# Mutating a minibinder against a bacterial SnoaL-like protein

The target is a bacterial SnoaL-like domain-containing protein.

Target sequence: MSSSEAALALGRTFHQALVSADWSGIRALLHDDATWTLPGDNTISGTADGADAVVERAQRIASYGLDFKLLHLLVSRENLALSLHNTARREDVVLDEHLATVCRLRDGKIASIETYLSDVPGMNAFFV

Starting binder sequence: GIDEDDVELAFLEKVVDGDDEYYLAFQLYENEDGDNMLAIQRLDDEDDVEDFLDKYDDVEITDA

All structures and binding outcomes here are computed predictions, not measurements.

## 1. E13->S

Binder E13, on the first strand, hydrogen-bonds to target H72 and rests against H72 and L74. The E13->S mutant is predicted to keep about the affinity of the starting design, which remains the parent, the design on which each mutant is built. Serine only grazes those two residues, so the glutamate's hydrogen bond probably contributes little overall.

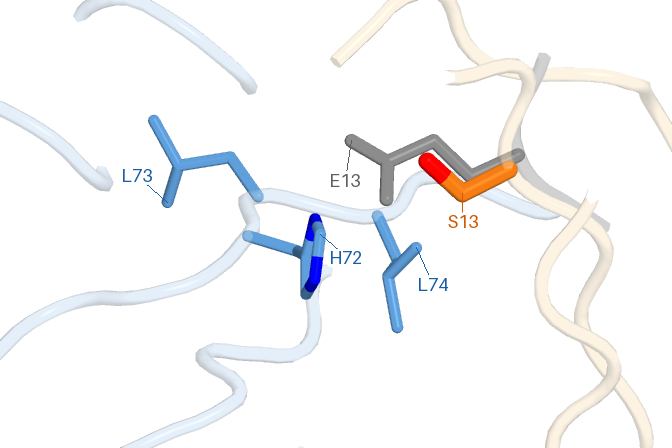
E13->S beside target H72, L73 and L74, with the old side chain gray, the new one orange and target residues blue. Only one of the repeated predictions is pictured each time, with dashes for its possible hydrogen bonds; the text goes by what most predictions agree on, which may be fewer bonds.

## 2. L9->E and F26->I

Binder L9 lies against target N79 and V102, while binder F26, on the second strand, meets target H72 and L74. With L9->E and F26->I, predicted association is disfavored relative to the parent, which is retained. The mutant cannot be placed reliably on the target. An acid beside a nonpolar valine or the loss of an aromatic ring could each be responsible.

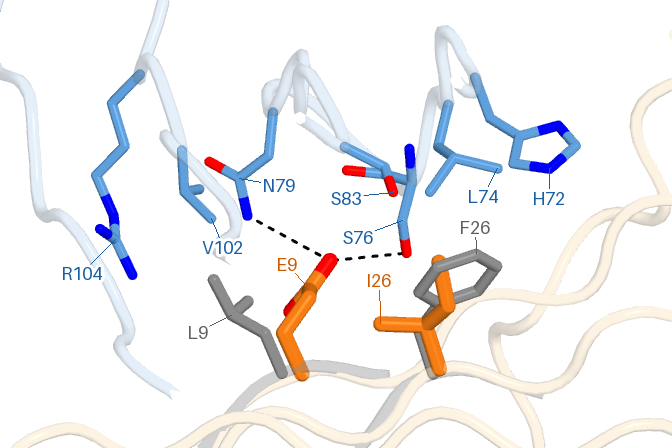
L9->E and F26->I with target H72, L74, S76, N79, S83, V102 and R104.

## 3. E13->L

E13->L replaces the glutamate that hydrogen-bonds to target H72 and touches L74. It is modelled as an affinity-enhancing change, and the mutant becomes the parent. Leucine keeps contact with both residues without the hydrogen bond. Elsewhere, binder M37 reaches target V120 and binder F26 leaves target H72. Since serine offers no predicted gain here, the benefit probably comes from nonpolar packing more than from removing the charge.

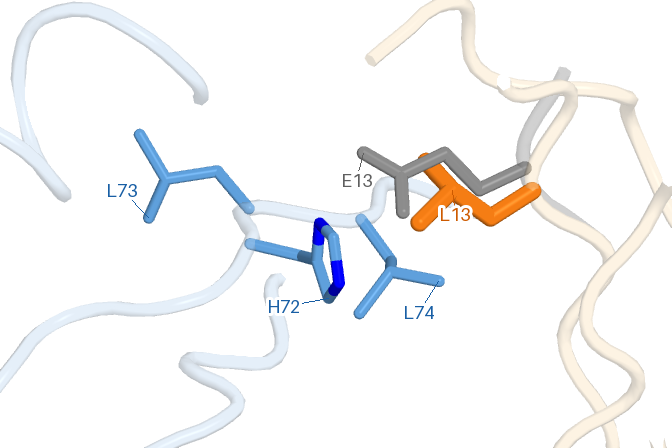
E13->L beside target H72, L73 and L74.

## 4. V59->D

Binder V59 sits in a loop and only brushes target S76. With V59->D in place, predicted binding falls sharply, and the parent stays. No dependable pose emerges, and valine's faint contact does not explain so large a loss. One possibility is that another negative charge unsettles an already acidic loop.

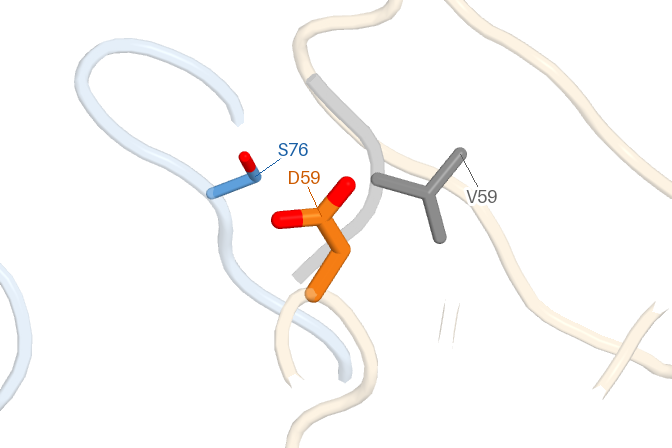
V59->D near target S76.

## 5. F26->Y

In the parent, binder F26 lies against target L74 and S83, and F26->Y adds a hydroxyl to its ring. The mutation is predicted to strengthen binding greatly and is carried forward. Tyrosine preserves both contacts and hydrogen-bonds to S83. Binder F11 also gains target V102, while binder L24 loses target H72. The likely advantage is a polar partner for the serine at no cost in aromatic packing.

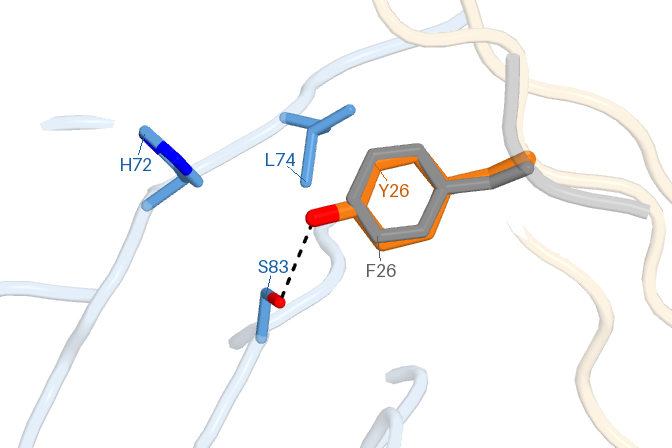
F26->Y with target H72, L74 and S83.

## 6. D58->E

Binder loop residue D58 rests against target R77, forms a salt bridge with it, and makes a backbone hydrogen bond to target S76. Applied to this parent, D58->E is predicted to benefit binding, and it is kept. Glutamate retains the backbone bond and the packing, although this pose lacks the salt bridge. The longer side chain may sit more comfortably, but the contacts do not explain the gain.

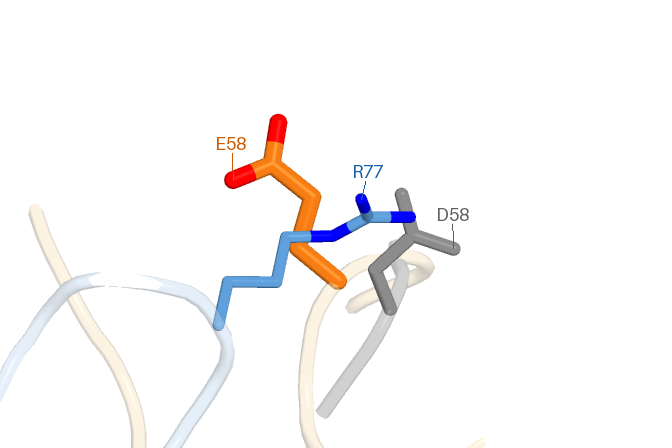
D58->E beside target R77.

## 7. V59->D

V59->D now enters a parent carrying Y26 and E58, in which the valine still just skims target S76. The mutant is expected to lose much of its affinity and is set aside. Aspartate finds no lasting partner, and binder F11, D35 and E58 lose their packing against target V102, V120 and R77, respectively. Such scattered losses suggest that the added charge disturbs how the whole binder sits.

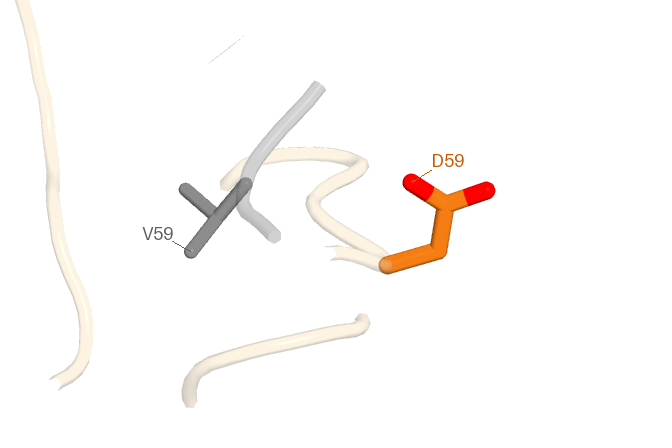
V59->D, with the parent laid onto the mutant's pose and no target residue near enough to draw.

## 8. E58->V

Binder E58 lies along target R77 and bonds through its backbone to target S76. For the binder carrying E58->V, computed association is less favorable than for the parent, so glutamate stays.

Valine makes no stable target contact, and the loop changes partners. Binder D57 forms a salt bridge with target R77, which binder V59 now touches too. Binder E60 gives up its hydrogen bonds to target S76 and R77 for one to S4. A short, branched, uncharged residue seems less able than either acid to hold this loop in position.

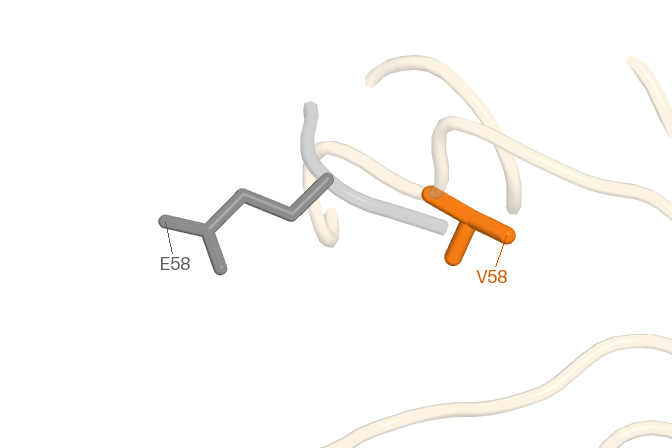
E58->V, with the parent laid onto the mutant's pose and no target residue near enough to draw.

## 9. V59->S

V59->S puts a small polar residue where the binder's valine lightly meets target S76. The change is modelled as roughly affinity-neutral, and the parent is unchanged. Serine touches S76 just as faintly, while binder L9 loses target N79 and binder E60 loses its backbone bond to target S76. Polarity itself appears tolerable, which points to charge as aspartate's likely problem.

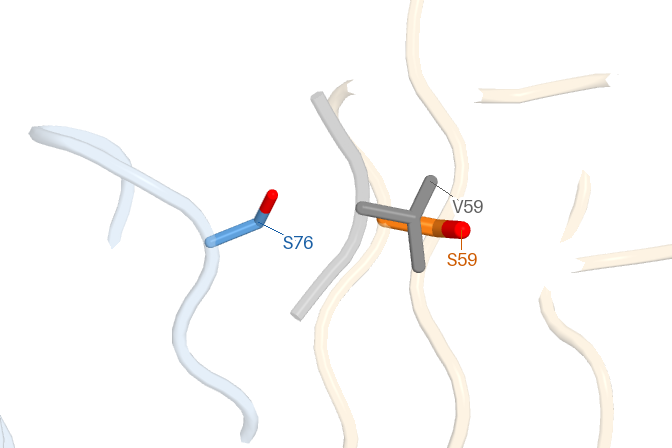
V59->S near target S76.

## 10. L28->F and V59->I

Binder L28, on the second strand, contacts target Y116, and binder V59 grazes target S76. With L28->F and V59->I in place, predicted binding drops steeply, and neither is kept.

Phenylalanine reaches target A100 and V102 as well as Y116, while isoleucine remains at the fringe of S76. Binder L24 regains target H72, but binder F11 loses V102 and binder E60 loses its backbone bond to S76. The new ring may crowd F11, although isoleucine could share the blame. A residue that touches more of the target does not necessarily make a better interface.

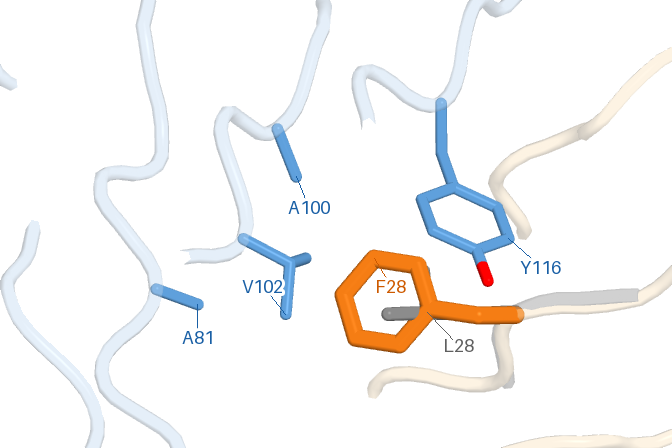
L28->F with target A81, A100, V102 and Y116.

## 11. L28->G and D35->N

L28->G removes the side chain that meets target Y116, and D35->N neutralizes a third-strand residue lying against target P39 and V120. The pair is predicted to weaken binding, so the parent stands. Glycine scarcely reaches Y116, asparagine keeps the aspartate's contacts, and binder L9 shifts from target N79 to Y116. Lost leucine packing, a more flexible strand or the missing charge might each matter, and this mutant cannot separate them.

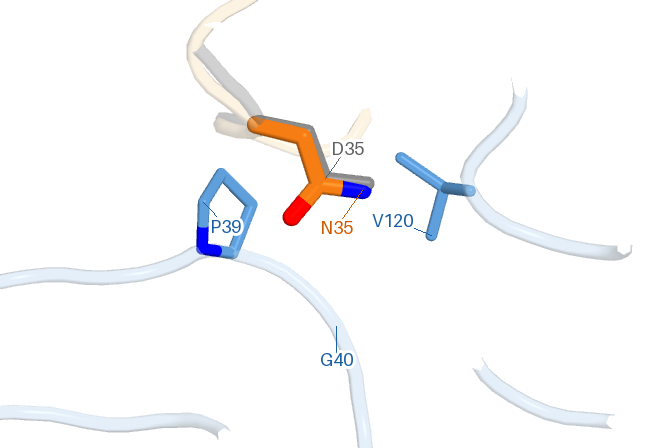
D35->N with target P39, G40 and V120.

## 12. L9->K and N36->R

Binder L9 contacts target N79 and V102. Binder N36, on the third strand, lies against target Y116 and pairs backbone to backbone with target L117. Together, L9->K and N36->R are predicted to be beneficial, and both enter the parent.

The old contacts survive, and each new side chain forms a salt bridge with target E114, against which the arginine also packs. Lysine and arginine have long hydrocarbon stems with positive tips, which probably lets them keep the packing while complementing the acid. Neither can be credited alone.

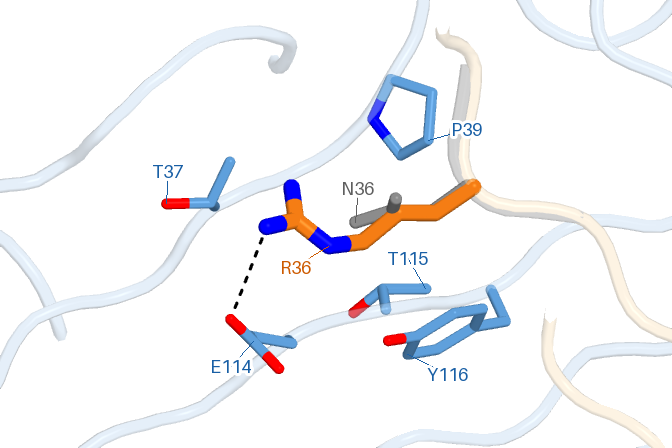
N36->R with target T37, P39, E114, T115 and Y116.

## 13. Q27->L and L28->G

Binder Q27 has no persistent target contact, whereas its neighbor L28 touches target Y116. The mutant with Q27->L and L28->G is expected to gain affinity, and it becomes the parent.

L27 also stays clear of the target, and G28 hardly meets Y116, but binder E8 and K9 now settle against that tyrosine. Glycine may make room for them, or leucine may stabilize the strand. L28->G also appears in mutant 11, a predicted loss, so the accompanying mutation or the changed parent probably matters.

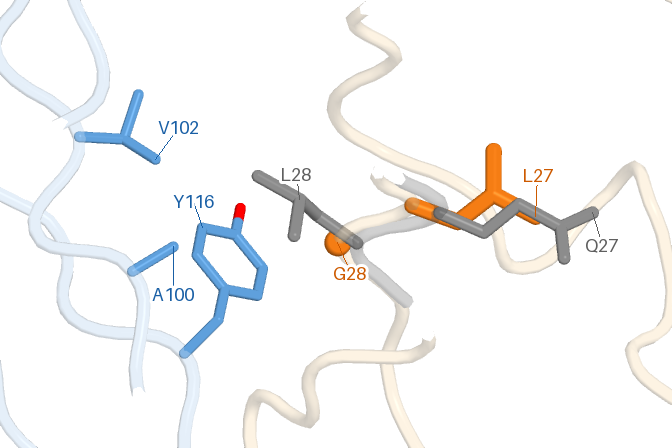
Q27->L and L28->G with target A100, V102 and Y116.

## 14. R36->E

Binder R36 rests against target E114 and Y116, forms a salt bridge with E114, and shares a backbone hydrogen bond with target L117. R36->E is modelled as a strongly affinity-reducing change, and arginine is retained. The mutant's placement is too uncertain to read contacts from. Reversing the charge plausibly turns attraction to E114 into repulsion, where binder E8 already puts a negative charge nearby.

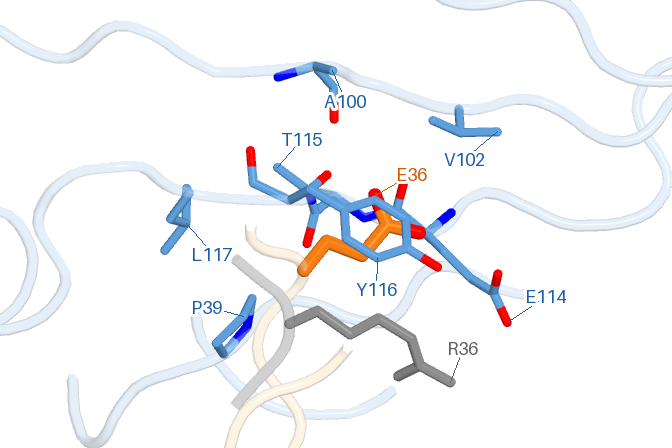
R36->E laid onto the parent's pose, with target P39, A100, V102, E114, T115, Y116 and L117.

## 15. F11->L and L13->I

Binder F11 spans target L74, V75, S76, N79, A81 and V102, and binder L13 covers target H72 and L74. With F11->L and L13->I in place, computed binding falls far below that of the parent, which stays. Isoleucine keeps both partners, but L11 reaches only L74 and S76. Losing the broad ring is the more visible explanation, though isoleucine's different branching may contribute.

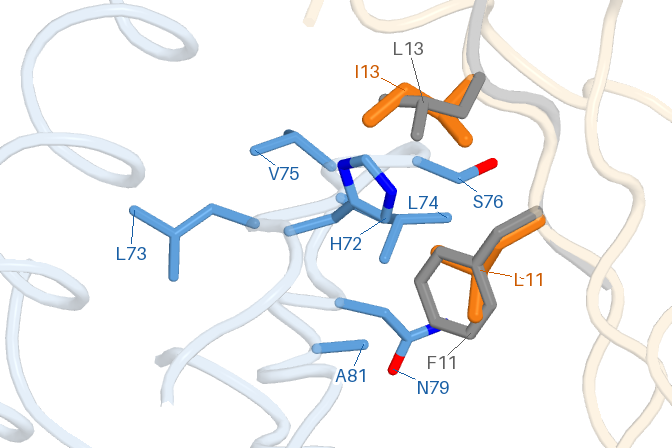
F11->L and L13->I with target H72, L73, L74, V75, S76, N79 and A81.

## 16. L13->F

L13->F puts an aromatic ring in place of the binder leucine that lies against target H72 and L74. It is predicted to weaken binding greatly and is not kept. Phenylalanine touches the same residues, while binder E58 gains a backbone bond to target S76 and binder E60 loses its packing there. These small shifts do not explain the size of the loss. Perhaps the rigid ring is too bulky for a site that accepts serine, glutamate and leucine.

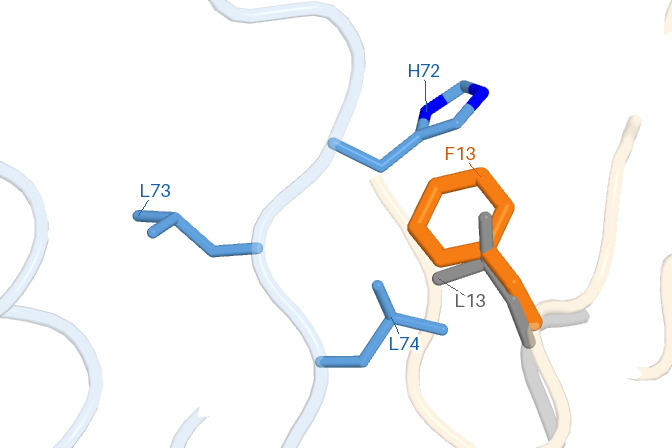
L13->F beside target H72, L73 and L74.

## 17. Y26->Q

Binder Y26 sits against target L74 and S83 and hydrogen-bonds to the serine. Applied to this parent, Y26->Q is predicted to be highly detrimental, so tyrosine stays. No trustworthy pose is found. Glutamine can form hydrogen bonds but lacks a ring, whereas phenylalanine has the ring but no hydroxyl, which suggests that this site rewards both features together.

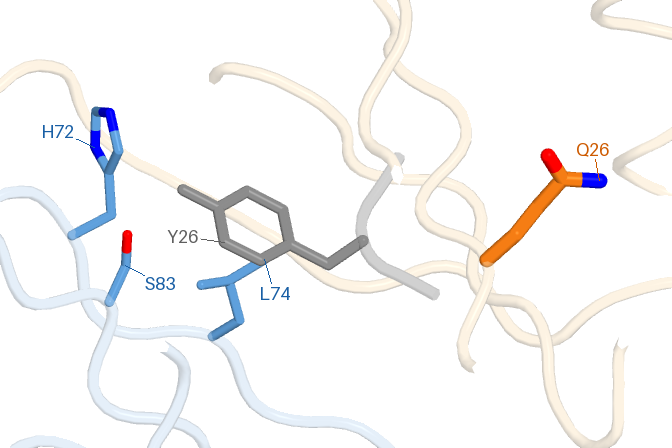
Y26->Q laid onto the parent's pose, with target H72, L74 and S83.

## What the target wants from a binder

The best design is mutant 13, which carries L9->K, E13->L, F26->Y, Q27->L, L28->G, N36->R and D58->E. Its predicted binding is far better than that of the starting design, and its interface is modelled with confidence.

Final binder sequence: GIDEDDVEKAFLLKVVDGDDEYYLAYLGYENEDGDRMLAIQRLDDEDDVEDFLDKYDEVEITDA

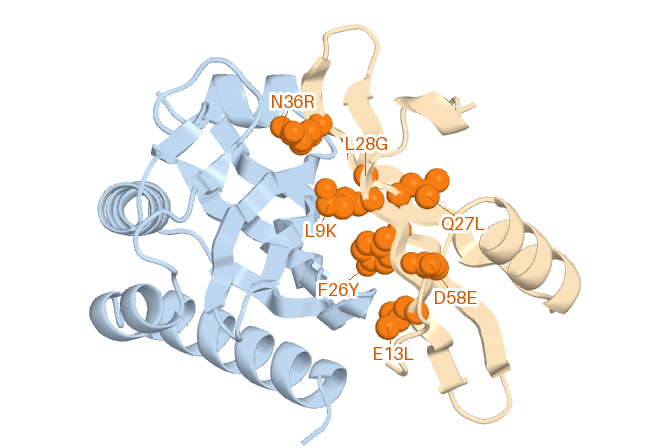
The final complex, with the target pale blue, the binder pale orange and side chains that differ from the start as orange spheres.

The predictions favor closely fitted nonpolar side chains around target L74. On the binder, these are a broad phenylalanine at 11, a leucine at 13 beside target H72, and a tyrosine at 26 whose hydroxyl reaches target S83. Near target E114, they favor long, positive side chains at binder positions 9 and 36, a gain seen as a pair. Glycine at binder position 28 is favored only as tested alongside L27, K9 and R36.

Binder R36 and L38 pair their backbones with target L117, and L38 lies against target L99, A100 and Y116, although no mutant tests that leucine. In the binder's loop, the predictions prefer glutamate at 58, which forms a salt bridge with target R77 in the final model, and an uncharged valine or serine at 59. Binder E60 and T62 add hydrogen bonds along target V75 to R77.

The predictions argue against an acid at binder position 36 or 59, phenylalanine at 13, glutamine at 26 and valine at 58. They also cast doubt on an acid at 9, a smaller residue at 11 and a ring at 28, though each of these is seen only alongside another mutation.